The surface to keep in mind is a patch of exposed leucines, bordered by polar and acidic residues, on the bifunctional isochorismate lyase / aryl carrier protein. Our starting design, an antibody Fv, covered it with loops from both VH and VL.

The target sequence was: MKPQKWTLEQIQQAVAEQLKIESNEIQDDDNLLLLGLDSVSLMTLVGQWRDAGANIEFQDLIEEPTLRDWLQRLND

The starting design was: VH: QITLKESGPTLVKPTQTLTLTCTVSGFSLTSYVVHWIRQPPGKALEWLGVITSRGVKRYNAAFMSRLTITKDNSKNQVVLTMNNMDPVDTATYYCARFTVRDDYLDYWGQGTLVTVSS VL: DIQMTQSPSSLSASVGDRVTITCKASQDVIKFLAWYQQKPGKAPKLLIYDASKRFTGVPDRFSGSGYGTDFTFTISSLQPEDIATYFCQQYLFASQTFGQGTKLEIK

Backbone model:
């Protein structure tokens, strides 16, 4: 079991930058696709996180598109 | 009982600004997301935009230059403003709610027909 | 933009018939597809979401299937009250799109 690499705040900030909103406008259980993440912004995030060592796929992020679920998946 | 009701003018002249109000009851705008959708007569539904419980707004790219959605949580109102109306904008306008977790529209207003003509 | 194309545009069938309507997305929408029923002068009613899940209170004769780009909506035994227009909706991303609809009539 590898140690946790990402924090909720790091994920939240990365998402906020893609959406061009403030981090405090995103709740843990908000649907991030509804907030405006699209295929381009998702591929950017997946690429950045895979480059940093995450074992995730584009499809994994779509199934439960929330910070809470993404935190779990990124730290698997 | 959850309800949404659209109100506003039913006749608008070309170039004028349309303002429609969605009044909600039975739920709080601080907890639920509201969408605006329209349907031209005999045609497909068109999604216009959304305002989230936190006030984040997203618009259909085809309309975003002339579309504004705002809300007043204390008045239970969501307001659609659409500038520079054209006869092709003639449609029934709906507001609708869906649950935060499921991303589908489960409660709709009855709709209001807006006719744009000189 | 993700285009949703329905087939057929209209359909006439008898009470008791099995009715099938298809919806094709121009891009992969995974499972994020809903089916609605709309009667004249009324707001749409949700029947199926996530491609195959019936919404609360929807009769068993309505079903959906599919994944990705090709989706099917079925009425197993058509009833007189099923006269309506049916359409699909994709909701993969915030910018949602709807199919043009299939008008269903009874012979």
């Amino acid at each position: 079991m590898k140690p946790q690499k990402w924090t909720l705040e790091q994920i939240q900030q990365a998402v906020a930058e893609q959406l061009k909103i403030e981090s405090n406008e995103i709740q843990d259980d908000d649907n991030l696709l509804l907030l405006g993440l699209d295929s381009v912004s998702l591929m950017t995030l997946v690429g950045q996180w895979r480059d940093a060592g995450a074992n995730i796929e584009f499809q994994d992020l779509i199934e439960e598109p929330t910070l809470r679920d993404w935190l779990q998946r990124l730290n698997d | 009982q959850i309800t949404l009701k659209e109100s506003g003018p039913t006749l608008v002249k070309p170039t004028q600004t349309l303002t429609l109000t969605c009044t909600v009851s039975g739920f709080s705008l601080t907890s639920y997301v509201v969408h605006w959708i329209r349907q031209p007569p005999g045609k497909a539904l068109e999604w216009l935009g959304v305002i989230t419980s936190r006030g984040v707004k997203r618009y259909n790219a085809a309309f975003m230059s002339r579309l504004t959605i705002t809300k007043d949580n204390s008045k239970n109102q969501v307001v659609l403003t659409m500038n520079n109306m054209d006869p092709v904008d003639t449609a029934t306008y709906y507001c609708a709610r869906f649950t935060v977790r499921d991303d589908y529209l489960d409660y709709w207003g009855q709709g209001t027909l807006v006719t744009v003509s000189s | 933009d993700i285009q949703m194309t329905q087939s057929p545009s209209s359909l006439s069938a008898s009470v008791g018939d099995r009715v099938t309507i298809t919806c094709k997305a121009s891009q992969d929408v995974i499972k994020f597809l809903a089916w609605y029923q709309q009667k004249p002068g009324k707001a749409p009613k949700l029947l199926i979401y996530d491609a195959s899940k019936r919404f609360t209170g929807v009769p068993d004769r309505f079903s959906g299937s599919g994944y990705g780009t090709d989706f099917t909506f079925t009425i197993s035994s058509l009833q007189p009250e099923d006269i309506a227009t049916y359409f699909c909706q994709q909701y993969l991303f915030a910018s949602q799109t709807f199919g043009q609809g299939t008008k269903l009539e009874i012979k």

Every structure and outcome here reflects how a computer model saw the interface, and none was measured at the bench. Numbering runs sequentially along each chain, not by an antibody scheme. Binder residues carry VH or VL, and the others belong to the target.

At the outset, VH V33 and VH F98 rested on L34, the CDR-H2 loop covered L35, and CDR-L3 lay against L33. Each variant was built on the best design so far and compared with it.

We begin with VH R58D + VH D103Y. The arginine lay against L35 and hydrogen-bonded to the backbone of L19 and L35, while the aspartate had no steady partner. This variant was predicted to bind worse than the start and was dropped. It had no reliable pose to inspect, but an aspartate would probably be unable to replace arginine as a donor to backbone carbonyls.

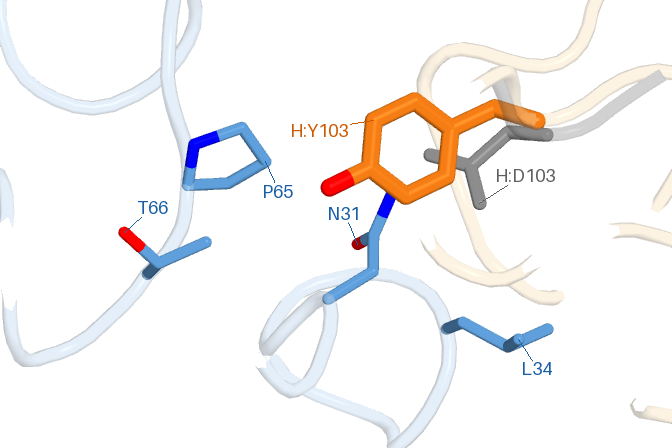
VH D103Y beside N31, L34, P65 and T66, with the old side chain in gray, the new one in orange and target residues in blue. In every panel, a dashed line is a polar contact in that particular model; the text goes by what most predictions agree on, which may be fewer bonds.

Next came VH D103S + VL I30Y, at two positions that made no consistent contact with the target. The pair outperformed the start in silico and became the best design so far. VH S103 hydrogen-bonded to N31 and touched L34, and VL Y30 lay against Q59 and I62. Plausibly, a small neutral residue suited the edge of the leucine patch, and the ring reached a surface that isoleucine could not. Either change may have supplied the gain.

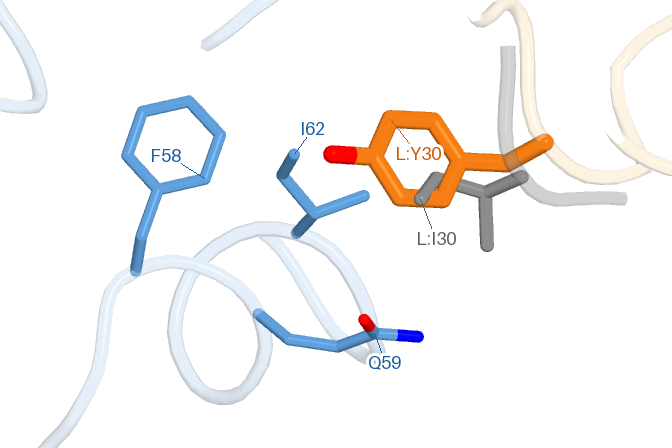
VL I30Y with target residues F58, Q59 and I62.

On that background, VH R101Q + VL F93M replaced an arginine that only grazed N31 and a phenylalanine nestled against L33, D38 and L42. Predicted binding was far worse, and neither change was kept. The binder could not be placed with confidence. Since the ring had made the more substantial contacts, trading it for a flexible chain is my first suspect.

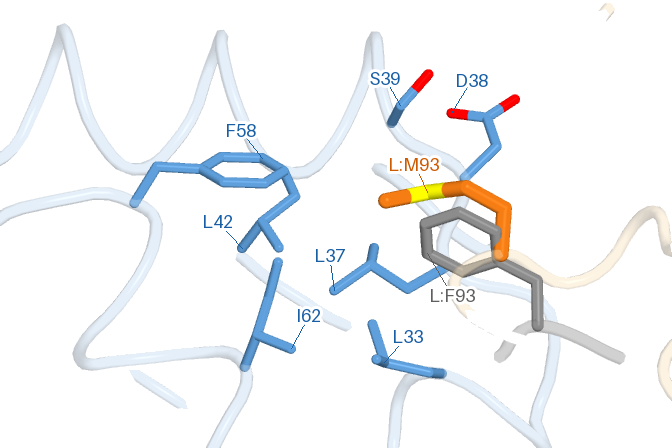
VL F93M among L33, D38, S39 and L42.

In VL F32M + VL Q96N, the original phenylalanine sat on I62 and the glutamine just brushed L34. This variant underperformed in silico and was set aside. Its pose was uncertain, so I can only suggest that a flat ring covered I62 better than methionine did.

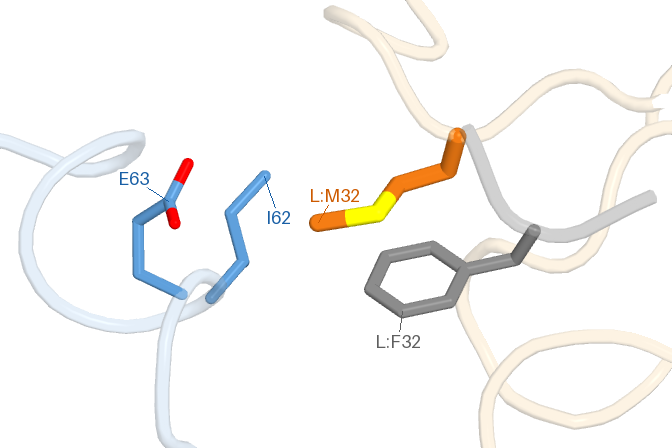
VL F32M next to I62 and E63.

Now consider VH T52D + VL L92I. The threonine rested on L35, and the leucine lightly touched L33 and I62. Together the changes were predicted to be very harmful, and both were discarded. No dependable pose emerged. A carboxylate against a leucine would lose water without gaining a partner, although the altered branching at VL 92 may also have mattered.

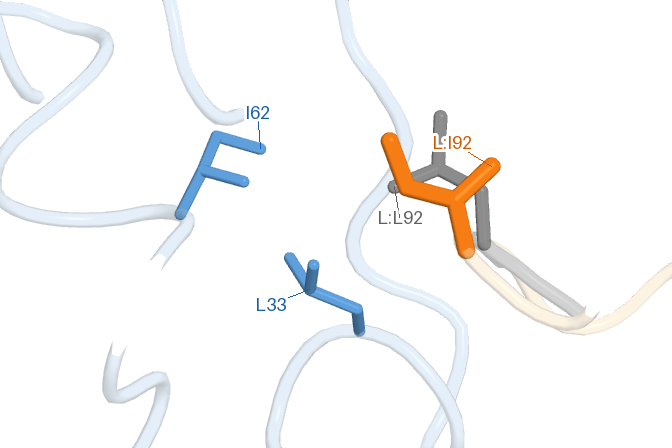
VL L92I near L33 and I62.

VH R58N + VL A94P followed. In the best design so far, the arginine lay against G36, and the alanine made glancing contact with L33 and L34. This variant was predicted to bind far worse and went no further. There was no trustworthy pose, but chemistry offers two possible reasons. Asparagine has much less reach than arginine, and proline lacks the backbone NH, at a position whose backbone had bonded to L33 in the starting design.

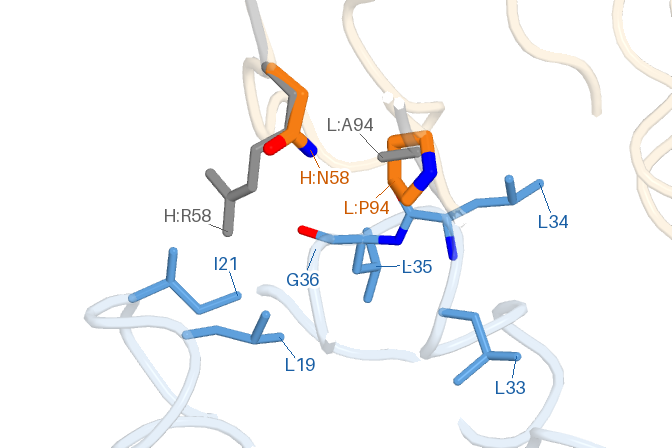
VL A94P and VH R58N with L19, L33, L34, L35 and G36.

What about VH V56Y + VL Y30K? The valine skimmed I21 and L35, while the tyrosine covered Q59 and I62. The pair underperformed badly in silico and was rejected. With the binding geometry unresolved, we can only guess that lysine gave up the ring's packing, or that tyrosine was too bulky at VH 56.

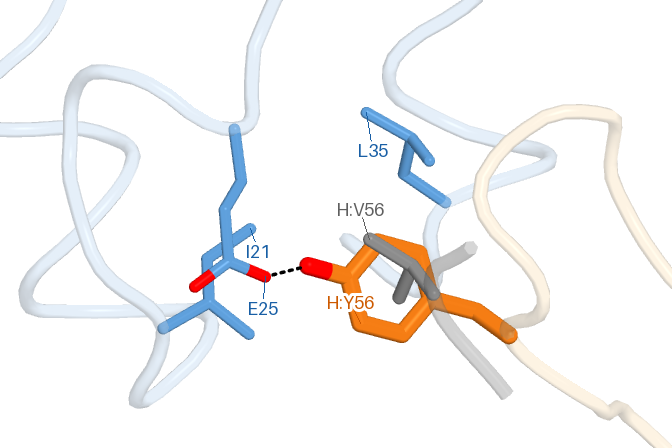
VH V56Y alongside I21, E25 and L35.

VH F98Y + VL A94G altered a phenylalanine pressed against L34 and the alanine at the fringe of L33 and L34. These modest changes were predicted to be strongly harmful, so the best design so far stood. The model settled on no convincing pose. The added hydroxyl may have lacked room beside L34, or glycine may have loosened CDR-L3.

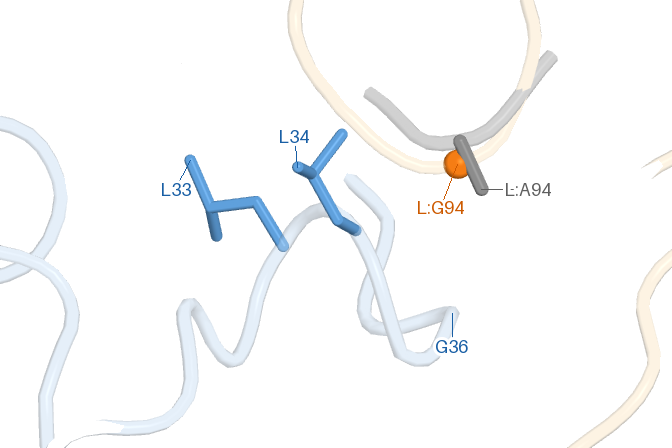
VL A94G beside L33, L34 and G36.

Then came VH S103K + VL F93Y. The serine bonded to N31 and touched L34, and the phenylalanine contacted L33, D38 and L42. This variant was predicted to bind better, and both changes were carried forward. VH K103 had no stable contact, and VL Y93 stayed against L33 and D38. Elsewhere, VH S53 gained a hydrogen bond to Q27, and VH V56 met E25. The contacts at the changed positions did not explain the gain, which may have come from a shift in how the binder sat.

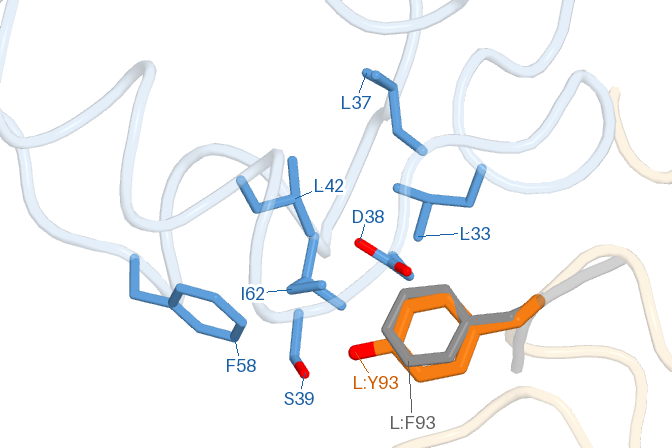
VL F93Y among L33, L37, D38, S39 and L42.

From there, VH F98S + VH K103S replaced the ring that lay on L34 and the lysine that had no regular partner. It outperformed its parent in silico by a wide margin and became the best design so far. VH S98 hardly reached L34, while VH S103 settled against it. The backbones of VH V100 and VH R101 now hydrogen-bonded to N31, and VH R54 gained a hydrogen bond to Q27. My reading is that removing bulk let CDR-H3 lie closer to the target, though the two serines must share the credit. Notice that giving up a hydrophobic contact can go along with a better modelled interface.

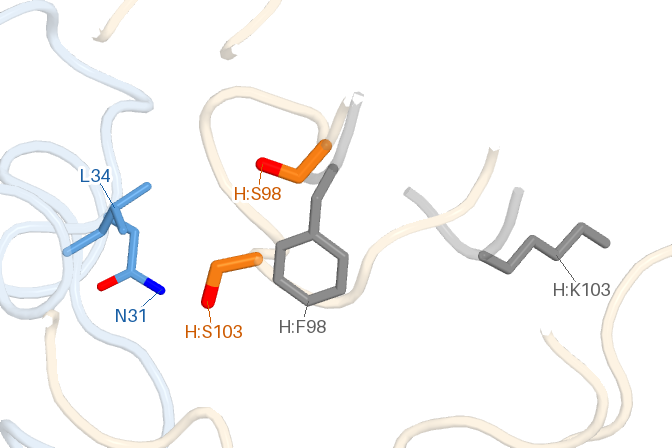
VH K103S and VH F98S with N31 and L34.

In that design, VH R58 bonded to the backbone of L35 and lay along L35 and G36, while VL F32 covered I62 and E63. The variant VH R58L + VL F32K was predicted to bind far worse and was not retained. The leucine kept the packing but lost the hydrogen bond, and the lysine found no lasting contact. Salt bridges appeared from VH R54 to D30 and from VH R101 to D29, yet VH V33 left L34, and CDR-H2 lost bonds to Q27 and N24. The new charge pairs apparently did not make up for those losses.

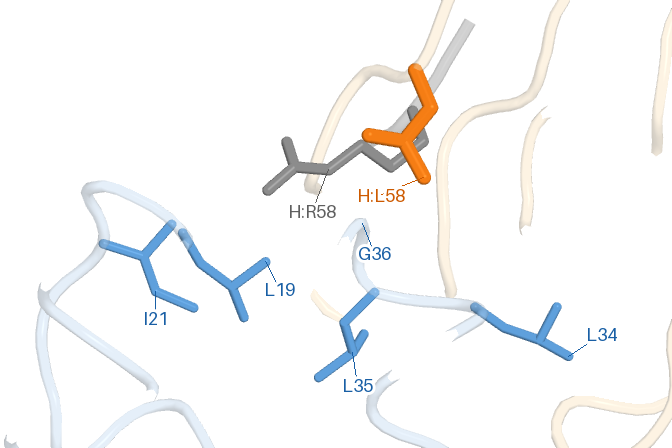
VH R58L near L19, L34, L35 and G36.

VH V56T + VH V100N made two valines polar. The first had touched E25 and L35, and the second had rested on D30 while pairing its backbone with that of N31. The combination was predicted to be very harmful, and the valines stayed. VH T56 kept only L35, VH N100 merely skirted D29, D30 and N31, and VH R54 lost its contact with E25 and its bond to Q27. The vanished backbone bond suggests that valine had helped hold CDR-H3 in shape, although that change was not tested alone.

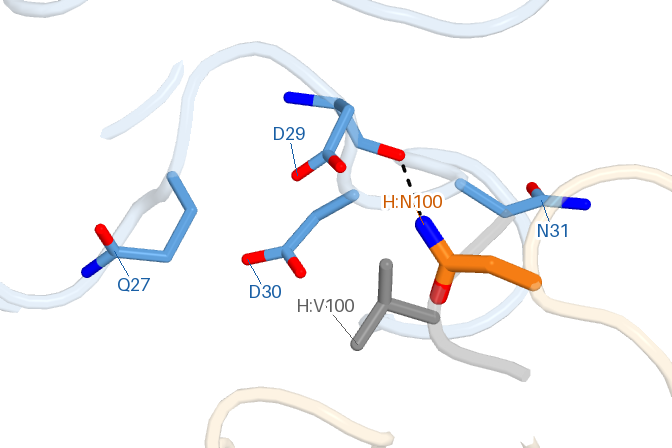
VH V100N facing Q27, D29, D30 and N31.

With VH R54G + VL Y93G, two large side chains were removed. The arginine had lain across E25 and Q27, bonding to Q27 and the backbone of N24, and the tyrosine had covered L33, D38 and S39. This variant underperformed in silico and was dropped. Both glycines made only faint contact, VH V33 came off L34, and VH V100 came off D30. Lost surface and floppier loops probably both contributed.

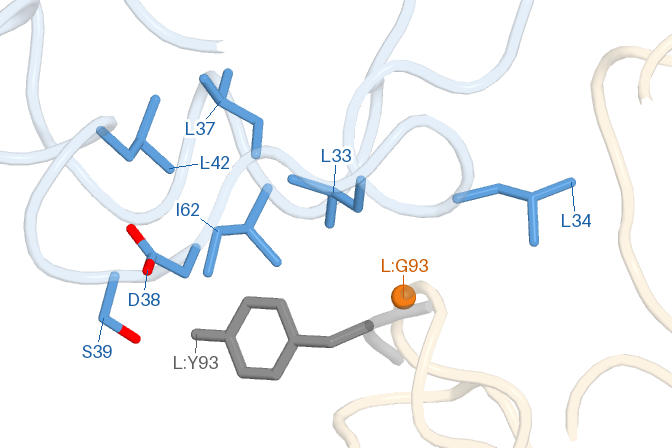
VL Y93G with L33, L34, D38 and S39.

VH V50Y + VL F32T enlarged a valine that sat on L34 and shrank the phenylalanine over I62 and E63. Predicted binding was far worse, so neither change was adopted. VH Y50 still touched L34 and even bonded to its backbone, and VH R54 paired with D30. But VL T32 made no steady contact, and VH V33, VH T52 and VH S53 lost their holds on L34, L35 and Q27, respectively. The tyrosine may have propped its neighbors away just as VL lost a support.

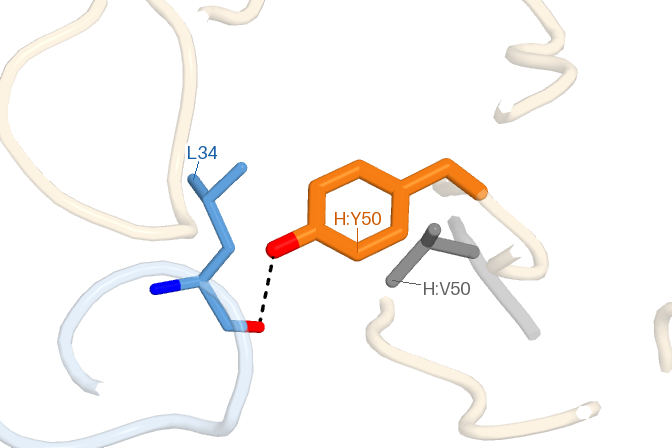
VH V50Y beside L34.

Take VH R101Q + VL A94M. The arginine formed salt bridges with E64 and D69, touched T66 and bonded through its backbone to N31. The alanine touched L34 and shared a backbone hydrogen bond with L33. The pair was predicted to be harmful and was left out. Both backbone bonds survived, and the glutamine kept T66, but a hydrogen bond to E64 replaced the salt bridges. The methionine also reached G36. Around them, VH H35 gained L34 and VH R58 bonded to L19, while VH V33, VH T52 and VL Y30 lost L34, L35 and Q59, respectively. Either the missing charge or crowding by methionine could account for the result.

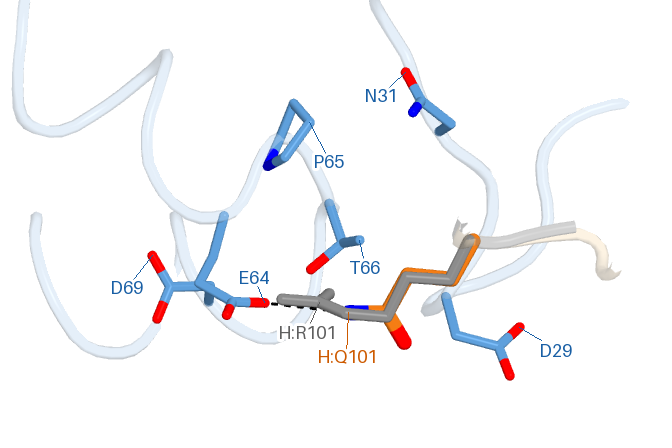
VH R101Q with N31, E64, T66 and D69.

The best design overall was therefore the one carrying VH F98S + VH D103S + VL I30Y + VL F93Y. It was predicted to bind far better than the start, and its interface was modelled with confidence.

Its sequence was: VH: QITLKESGPTLVKPTQTLTLTCTVSGFSLTSYVVHWIRQPPGKALEWLGVITSRGVKRYNAAFMSRLTITKDNSKNQVVLTMNNMDPVDTATYYCARSTVRDSYLDYWGQGTLVTVSS VL: DIQMTQSPSSLSASVGDRVTITCKASQDVYKFLAWYQQKPGKAPKLLIYDASKRFTGVPDRFSGSGYGTDFTFTISSLQPEDIATYFCQQYLYASQTFGQGTKLEIK

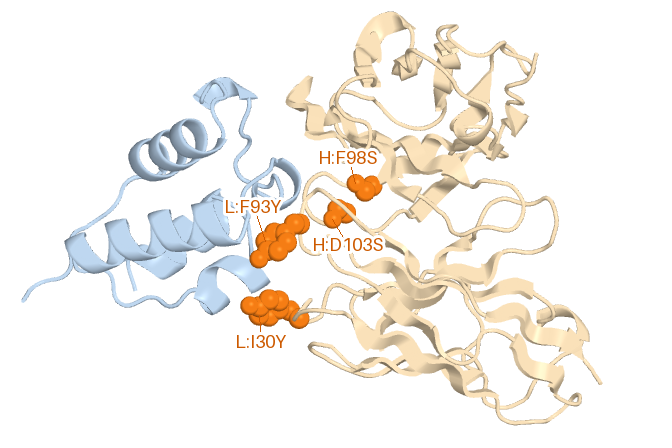
The whole final complex, with the target in pale blue, the binder in pale orange and the side chains that differ from the start as orange spheres.

So what did this target want from a binder? Because changes came in pairs, the preferences at single positions remain inferences. At the center, the predictions favored compact, uncharged side chains around L34 and L35: VH V33, VH V50, VH T52, VH V56 and VL A94, with serines at VH 98 and VH 103. They favored aromatic rings on the VL side, with VL Y93 against L33, D38 and S39, and VL Y30 and VL F32 over I62. There, VL L92 added packing, and the framework residue VL Y67 bonded to Q59 and E63.

Around the polar rim, they favored arginines with specific partners: VH R54 at N24 and Q27, VH R58 at the backbone of L35, and VH R101 at E64 and D69. Backbone hydrogen bonds from CDR-H3 to N31 and from VL A94 to L33 completed the fit. The predictions argued against variants that crowded the central leucines, set a negative charge beside L35, stripped the VL rings or replaced those arginines. What they favored was room for the leucine patch, rings on its flank and well-placed hydrogen bonds and charges at its edge.